# Substitutions in an antibody Fv against a Streptomyces STAS domain-containing protein

The target was a STAS domain-containing protein from Streptomyces.

Target sequence: MDATKPIVLVIAGHLTPAEVPRFYEELYERLYGELAALPDDFGAAEVICEVGGLVRPNLAAVEVLARLRLDARRRGCRVRLRGAARELRLLLDLVGLGDMAL

Starting Fv, numbered sequentially along each chain: VH: QVQLQQSGPRLVRPSQTLSLTCAISGDSVSNSRVAWSWIRQSPSRGLEWLGRTYYLSQWFNDYAVSVKSRITVNPDTSRNQFTLQLNSVTPEDTALYYCARSPIFPGGGEGAFDYWGQGTLVTVSS VL: QSALTQPASVSGSPGQSITISCTGTSSDFREDQLVSWYQQHPDKAPKVLLYENSKRPSGVSSRFSGSKSGNTASLTISGLQAEDQADYHCSSEINVKRLVFGGGTKLTVL

The two are predicted to dock like this:
Amino acid sequence: MDATKPIVLVIAGHLTPAEVPRFYEELYERLYGELAALPDDFGAAEVICEVGGLVRPNLAAVEVLARLRLDARRRGCRVRLRGAARELRLLLDLVGLGDMAL
Amino acid sequence: QVQLQQSGPRLVRPSQTLSLTCAISGDSVSNSRVAWSWIRQSPSRGLEWLGRTYYLSQWFNDYAVSVKSRITVNPDTSRNQFTLQLNSVTPEDTALYYCARSPIFPGGGEGAFDYWGQGTLVTVSS
Amino acid sequence: QSALTQPASVSGSPGQSITISCTGTSSDFREDQLVSWYQQHPDKAPKVLLYENSKRPSGVSSRFSGSKSGNTASLTISGLQAEDQADYHCSSEINVKRLVFGGGTKLTVL
């Protein structure tokens, strides 16, 4: 089984609270498509979110990441963040999600 | 309102292919927010999910391990329907067969079968 | 792969409350996975009662409630009525590619 290739999702730009529902649906649709394309005997998947492109990270961005972690975990996937800036790391720590960052 | 109407033969001989059709009204088989499944029911095994088809920029299939070598589920966009083919059947494939729809997004009922066909009892015997 | 385990039958009297359990293994049925419940009357297709452990679709009575703790989901029916006599099934999507049902529970209203 070739089970260790990570799925990479790029999250960039500035996200407002009003944008969260639609942005998350599109993000999850990308994840689901990546999972659906895997072989039926694929083992556990790792999801790497490239977040270095986030501009002025805020609680809306944290909400998206928290939802993704929860929903991906239900699919047997672990979510890790790459490139999290100090601002984002502090927000994640504040809400107890600091362990997501690589 | 979404409705699923099944059709197909009710008697199939061993070693042959079981084929069923599920016609959809009130929705599209290419609706990218849902998946289209076949599920069967027997007294000995209860409800058993067999497989599904769905469209996310391309067509995908997922099949239960127990039938993966014998099953095909195909969409037909021109007739707005999807089909089940189960090859090399044995009497253990005798069951009541259902088609069903399920959302594929979180918060919308992902994985829950919200609309079902009427059921087709298929008997496999000589 | 493991099925979800339900009791084969339960019974209750009109007006009582009953609970039906749905239990899986820790490898197949993790705490964060979601359960759906279906009611099936004789000669009828199943009908969704609950999704995402406890959410009711429009038109489903508030007498039906659900919860999940660890590897066990529960459907509770309060104020039993004669029309509640039916089969009840749980289901879950374990991974992207695996959907499973419990063995079913026959509810008798005495």

All structures and binding effects were computed rather than measured, so experiments might show otherwise.

## Light-chain side chains near target Arg74 and Arg75

The light p.Leu34Val/p.Val96Phe mutant looked like an improvement on the starting design in predicted binding. Light Val34 kept the leucine's contact with target Arg74. Light Val96, in CDR-L3, had touched target Leu35 and Arg75, and the phenylalanine also reached Tyr32, Ala36 and Phe42, although heavy Arg52 lost its hydrogen bond to target Tyr32. The ring probably covered this largely nonpolar patch better, but neither substitution was tested alone. This mutant became the template for further changes.

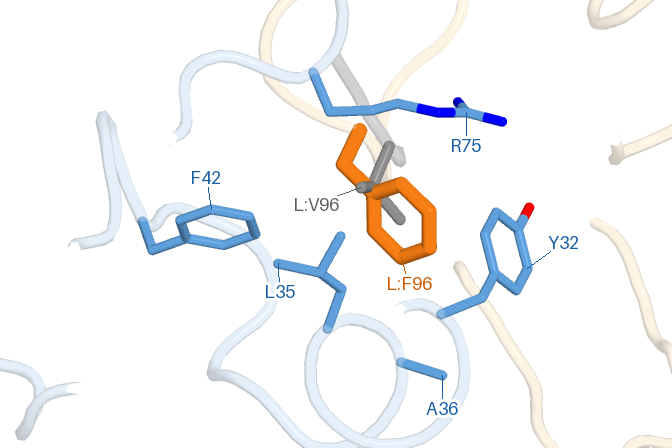
Light p.Val96Phe, with the old side chain in gray, the new one in orange, and target Tyr32, Leu35, Ala36, Phe42 and Arg75 in blue. Throughout, dashed lines are the polar contacts of just the one model drawn; the description keeps to bonds found in a majority of the models.

## Heavy-chain loops along target Glu25 to Tyr32

Following heavy p.Arg33Gln/p.Arg52Leu, the Fv was predicted to bind far less tightly than the template. Heavy Arg33 had formed a salt bridge with target Glu25, while heavy Arg52 had only grazed target Tyr32. The mutant could not be placed reliably on the target, so loss of the charge pair was only a possible explanation.

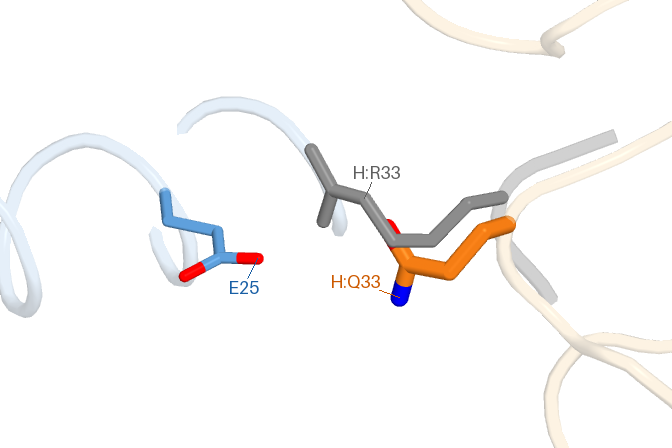
Heavy p.Arg33Gln beside target Glu25, with the mutant superimposed on the template's pose.

Heavy p.Ser32Thr/p.Pro106Asn with light p.Arg98Trp gave a large loss of predicted affinity. Heavy Pro106 had rested against target Tyr28 and Asp71, whereas heavy Ser32 had scarcely reached target Glu29 and light Arg98 had no consistent partner. No dependable binding geometry emerged. Removing the rigid proline may have loosened CDR-H3, though the other substitutions could also have contributed.

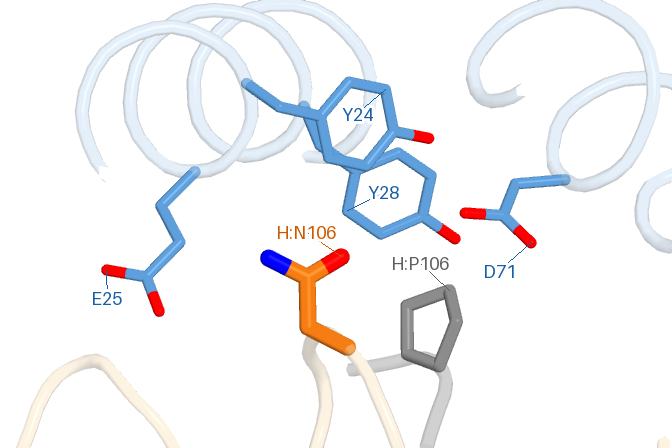
Heavy p.Pro106Asn with target Tyr24, Glu25, Tyr28 and Asp71.

## The region from target Ala36 to Phe42

The light p.Lys97Ala mutant was modelled as a worse binder than the template. The lysine had formed a salt bridge with target Asp40, hydrogen-bonded to the backbone of target Ala36 and Leu38, and lain against target Leu38, Pro39, Asp40 and Phe42. Alanine made no lasting contact, and the Fv adopted a different pose. The long, positively charged side chain therefore appeared to help anchor the Fv at this loop.

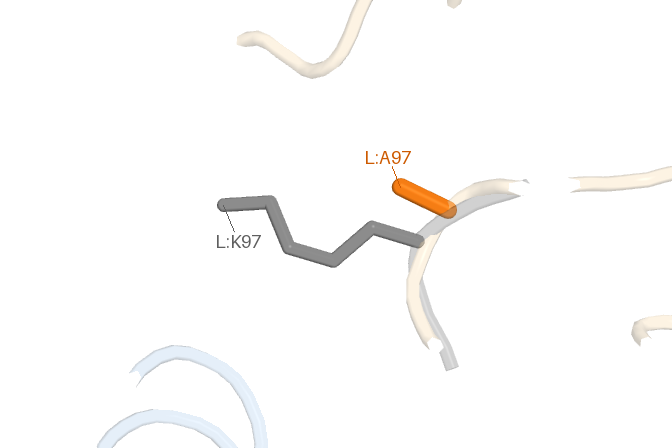
Light p.Lys97Ala, with the template superimposed on the mutant's pose and no target residue near enough to draw.

## CDR-H2 and the CDR3 loops

Between heavy p.Leu56Val/p.Phe60Glu/p.Pro106Val and the template, the predicted binding advantage went to the template. Heavy Val56 kept target Tyr32 but lost Glu29, and heavy Glu60 kept target Ala36 but lost Ala37. Heavy Val106 still met target Asp71 but exchanged Tyr28 for Arg74 and Arg75, while the salt bridge from heavy Glu110 to target Arg75 disappeared. Thinner nonpolar coverage of the helix was a plausible cause, although no single substitution could be blamed.

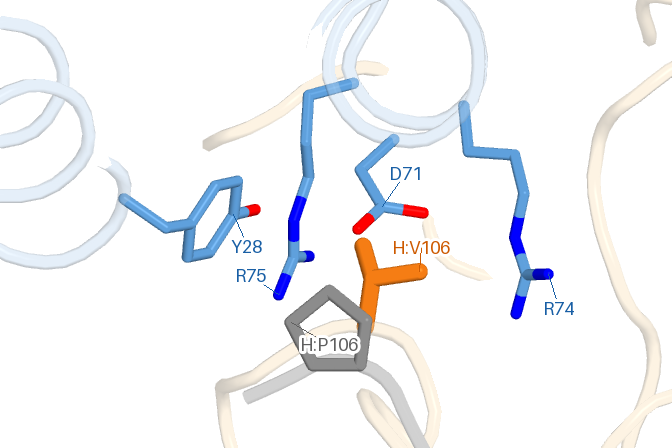
Heavy p.Pro106Val with target Tyr28, Asp71, Arg74 and Arg75.

The mutant combining heavy p.Phe105Arg with light p.Asn95Gly/p.Arg98His looked like a step forward in predicted binding. Heavy Phe105 had leaned on target Tyr28 and Glu29, whereas the arginine formed a salt bridge with target Glu25, matching the acidic character of that stretch. Light Asn95 had only brushed target Asp40 and Phe42, while the glycine made a backbone hydrogen bond to target Arg75. Light position 98 remained without a stable contact.

Elsewhere, heavy Glu110 gained packing and a hydrogen bond with target Tyr28, and light Gln33 replaced light Arg30 in bonding to the backbone of target Arg74. Heavy Ile104 lost a backbone hydrogen bond to target Arg75, and light Phe96 lost touch with target Phe42. All three substitutions were carried into the new template.

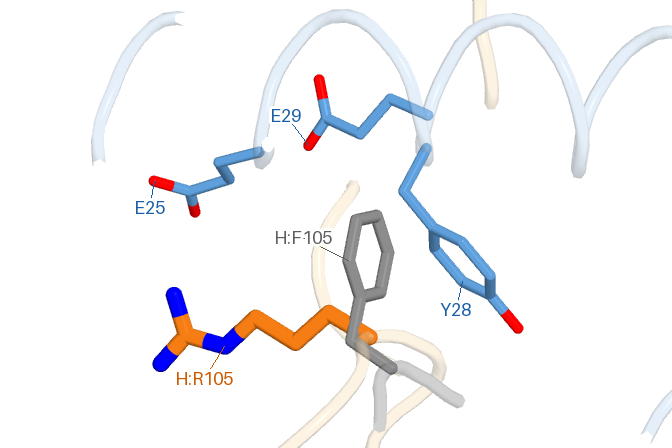
Heavy p.Phe105Arg with target Glu25, Tyr28 and Glu29.

## Around target Tyr28, Tyr32 and Arg75

Following heavy p.Pro106Phe and light p.Glu93Met/p.Phe96Val, binding was expected to be far weaker than the template's. Heavy Phe106 met target Arg74 instead of Tyr28 and Asp71. Light Met93 gave up the glutamate's salt bridge with target Arg75 and merely skimmed Tyr32, and light Val96 retained only target Leu35. Target Arg75 also lost its packing with heavy Glu110 and its bond to light Gly95, suggesting that both polar and nonpolar losses mattered.

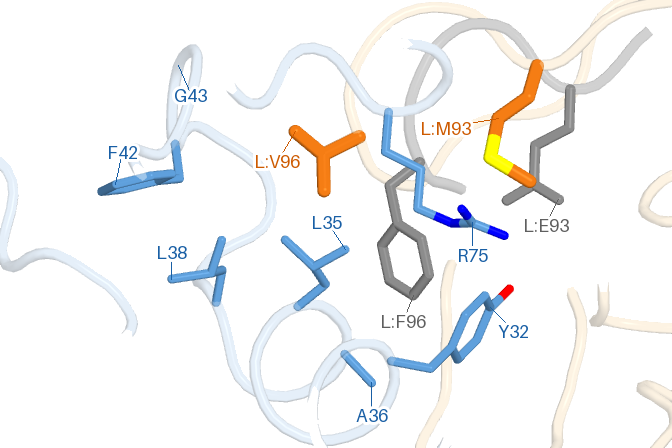
Light p.Glu93Met/p.Phe96Val among target residues including Tyr32, Leu35, Ala36 and Arg75.

Heavy p.Ile104Trp/p.Glu110Asp with light p.Glu93Asp led to a steep fall in predicted affinity. Both aspartates preserved salt bridges with target Arg75, but heavy Asp110 no longer reached target Tyr28, which heavy Trp104 now touched along with Tyr32. Heavy Tyr54 lost target Tyr32, and heavy Arg105 lost its salt bridge with target Glu25, although light Lys97 gained contacts. Conserving charge was apparently insufficient, with shorter acids, the bulky indole or both disturbing the fit.

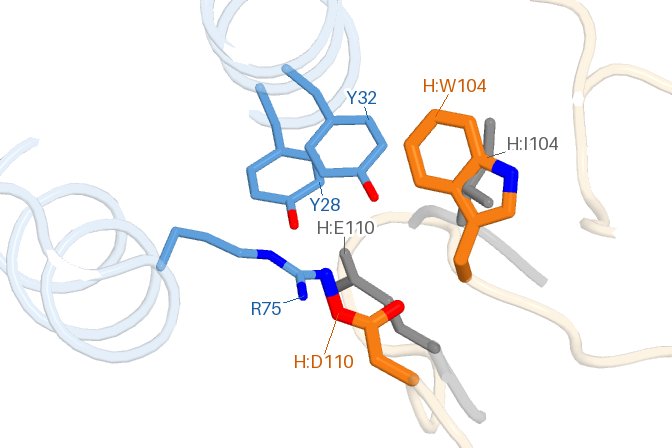
Heavy p.Ile104Trp/p.Glu110Asp with target Tyr28, Tyr32 and Arg75.

The heavy p.Ile104Leu mutant looked like a poorer binder than the template in the prediction. Leucine still lay against target Tyr32, but hydrogen bonds from light Gln33 to target Arg74 and from light Gly95 to target Arg75 were lost, even as light Phe96 gained packing. Because the two side chains are isomers, the result pointed to shape, with the β-branched isoleucine perhaps supporting the neighbouring loops better.

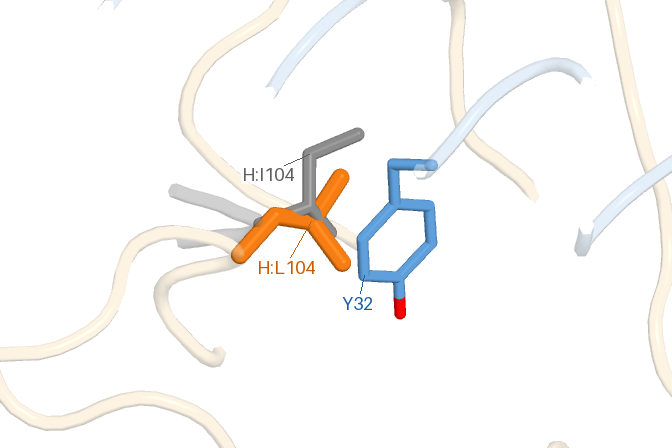
Heavy p.Ile104Leu beside target Tyr32.

When heavy p.Arg105Phe with light p.Phe96Val was set against the template, predicted binding favored the template by a wide margin. Heavy Phe105 contacted target Tyr28, Glu29 and Tyr32 but could not replace the salt bridge with Glu25. Light Val96 kept target Leu35 while losing Tyr32 and Ala36. Heavy Glu110 also parted from target Tyr28, and light Gly95 lost its bond to target Arg75. The double reversion supported the earlier substitutions as a pair without separating them.

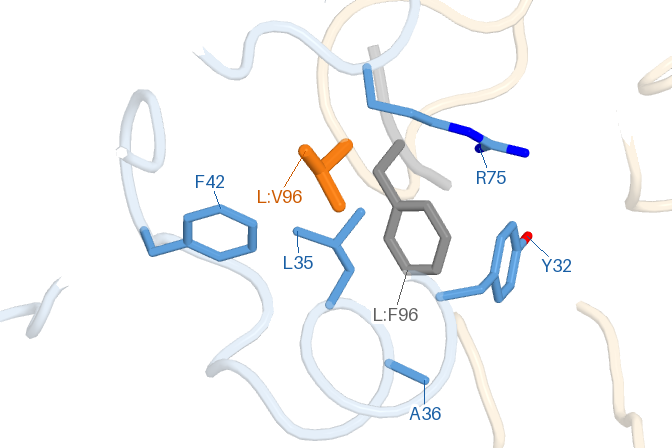
Light p.Phe96Val with target Tyr32, Leu35, Ala36, Phe42 and Arg75.

## The basic stretch from target Arg73 to Arg75

The mutant carrying heavy p.Glu110Gln and light p.Asp32Trp looked like a long step backward in predicted binding. Heavy Glu110 had linked target Tyr28 and Arg75, and light Asp32 had sat against target Arg73. The mutant's placement was too uncertain to assign contacts, but removing negative charges opposite a run of arginines plausibly reduced attraction.

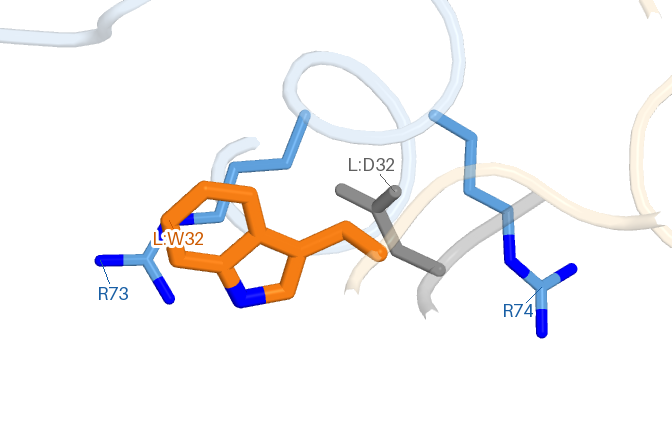
Light p.Asp32Trp with target Arg73 and Arg74.

Following light p.Gly95Asn, the Fv was predicted to bind less tightly than the template. Asparagine lost the backbone hydrogen bond to target Arg75 and found no regular partner, and light Gln33 lost its bond to target Arg74. This reversion isolated a contribution from glycine, whose small size and conformational freedom probably let CDR-L3 approach the target closely.

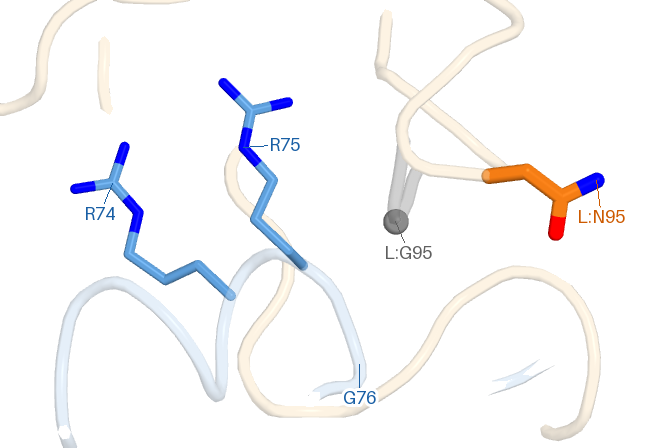
Light p.Gly95Asn with target Arg74, Arg75 and Gly76.

## CDR3 positions set back from the target

Heavy p.Ser102Thr produced a gain in predicted affinity. Neither side chain contacted the target consistently. Light Glu93 gained packing and a backbone hydrogen bond with target Arg75, while light Val34 lost target Arg74. The added methyl group may have adjusted the loops indirectly, and this mutant became the template.

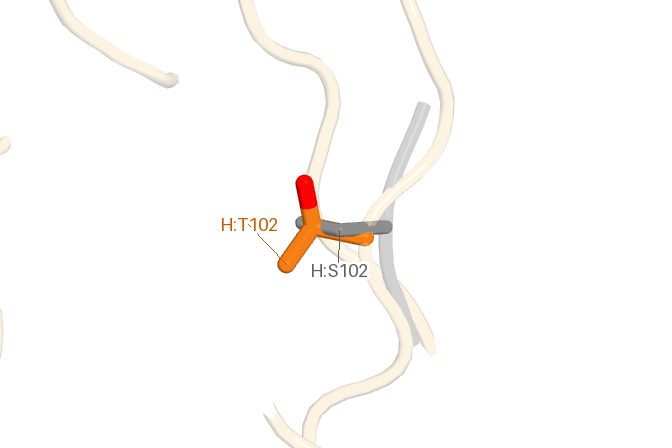
Heavy p.Ser102Thr, with no target residue close enough to show.

The light p.Ile94Val mutant was modelled as a far worse binder than the template. Neither residue engaged the target steadily, yet light Asp32 and Gln33 lost hydrogen bonds to target Arg74, and light Glu93 lost its backbone bond to target Arg75. Light Arg30 and Val34 regained contact with target Arg74. Isoleucine may have braced the light-chain loops, but the contacts did not fully explain the size of the loss.

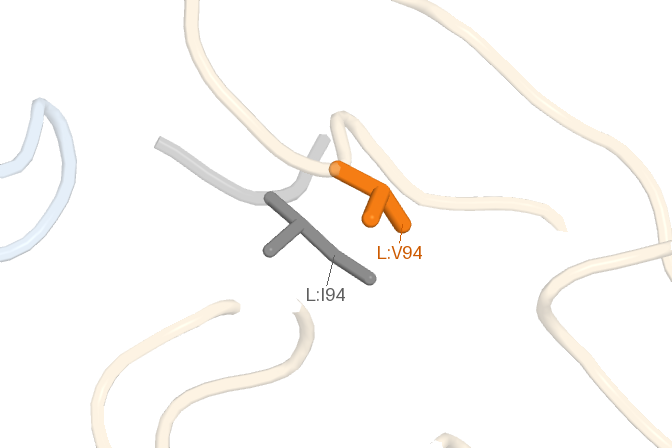
Light p.Ile94Val, with no target residue within drawing range.

## CDR-H2 and light position 95

Comparing heavy p.Tyr54Asn plus light p.Gly95Asn with the template gave the template a large advantage in computed binding. Heavy Asn54 kept target Tyr32 but lost Ala36, and heavy Phe60 exchanged target Ala37 for Gly33. Light Asn95 made only glancing contact with target Arg75 and Gly76 in place of the backbone hydrogen bond. Since the light substitution had been unfavorable alone, the cost of removing the aromatic ring remained uncertain.

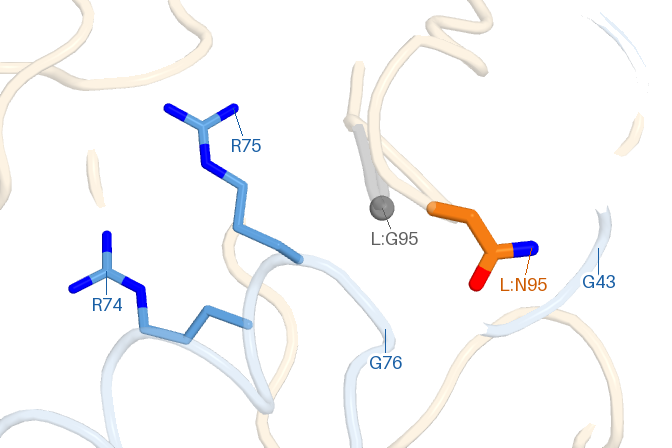
Light p.Gly95Asn with target Gly43, Arg74, Arg75 and Gly76.

The mutant joining heavy p.Leu56Pro to light p.Glu31Arg/p.Gly95Ala looked like a major setback in predicted binding. Heavy Leu56 had covered target Glu29 and Tyr32, light Gly95 had bonded to target Arg75, and light Glu31 had no persistent contact. No trustworthy pose was obtained. Proline and alanine may have restricted their loops, and arginine added positive charge to a loop facing basic target residues.

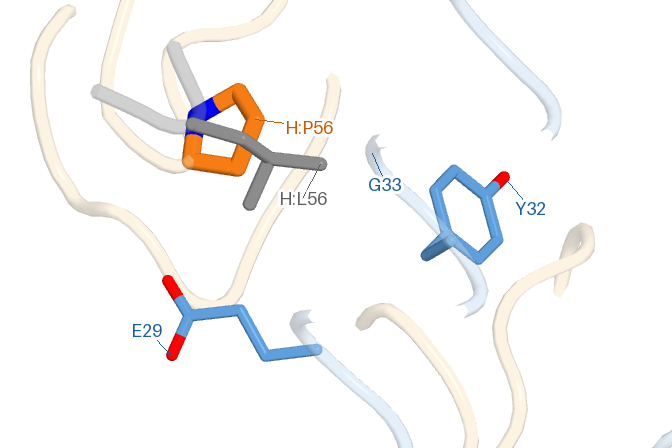
Heavy p.Leu56Pro with target Glu29, Tyr32 and Gly33, the mutant overlaid on the template's pose.

## The complete interface

The best design carried heavy p.Ser102Thr/p.Phe105Arg and light p.Leu34Val/p.Asn95Gly/p.Val96Phe/p.Arg98His. It was predicted to bind far better than the starting Fv, and its interface was modelled with confidence.

Final sequence: VH: QVQLQQSGPRLVRPSQTLSLTCAISGDSVSNSRVAWSWIRQSPSRGLEWLGRTYYLSQWFNDYAVSVKSRITVNPDTSRNQFTLQLNSVTPEDTALYYCARTPIRPGGGEGAFDYWGQGTLVTVSS VL: QSALTQPASVSGSPGQSITISCTGTSSDFREDQVVSWYQQHPDKAPKVLLYENSKRPSGVSSRFSGSKSGNTASLTISGLQAEDQADYHCSSEIGFKHLVFGGGTKLTVL

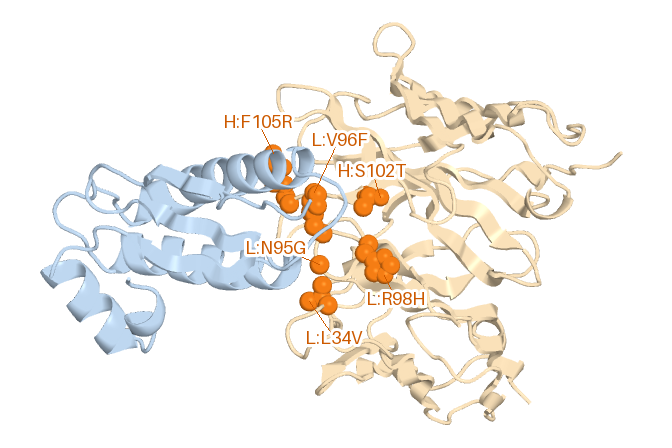
The final complex, with the target in pale blue, the Fv in pale orange and the substituted side chains as orange spheres.

The predictions favored complementary charges around a nonpolar patch. Heavy Arg33 and Arg105 paired with target Glu25, with the latter arginine also reaching Glu29, and heavy Lys68 and light Lys97 paired with target Asp40. Heavy Glu110 and light Glu93 held target Arg75, while light Asp32 met target Arg73. Aromatic or aliphatic residues covered the target helix from Tyr28 to Ala37: heavy Tyr54, Leu56, Phe60, Ile104 and Pro106, and light Phe96.

Single substitutions gave the clearest support to heavy Thr102 and Ile104 and to light Ile94, Gly95 and Lys97, while the other preferences rested on combined changes or modelled contacts. The predictions disfavored mutants that neutralized or shortened the charged side chains, shrank the aromatic ones, or replaced heavy Pro106 or light Gly95. They also argued against treating conservative changes as harmless, even at positions that did not touch the target.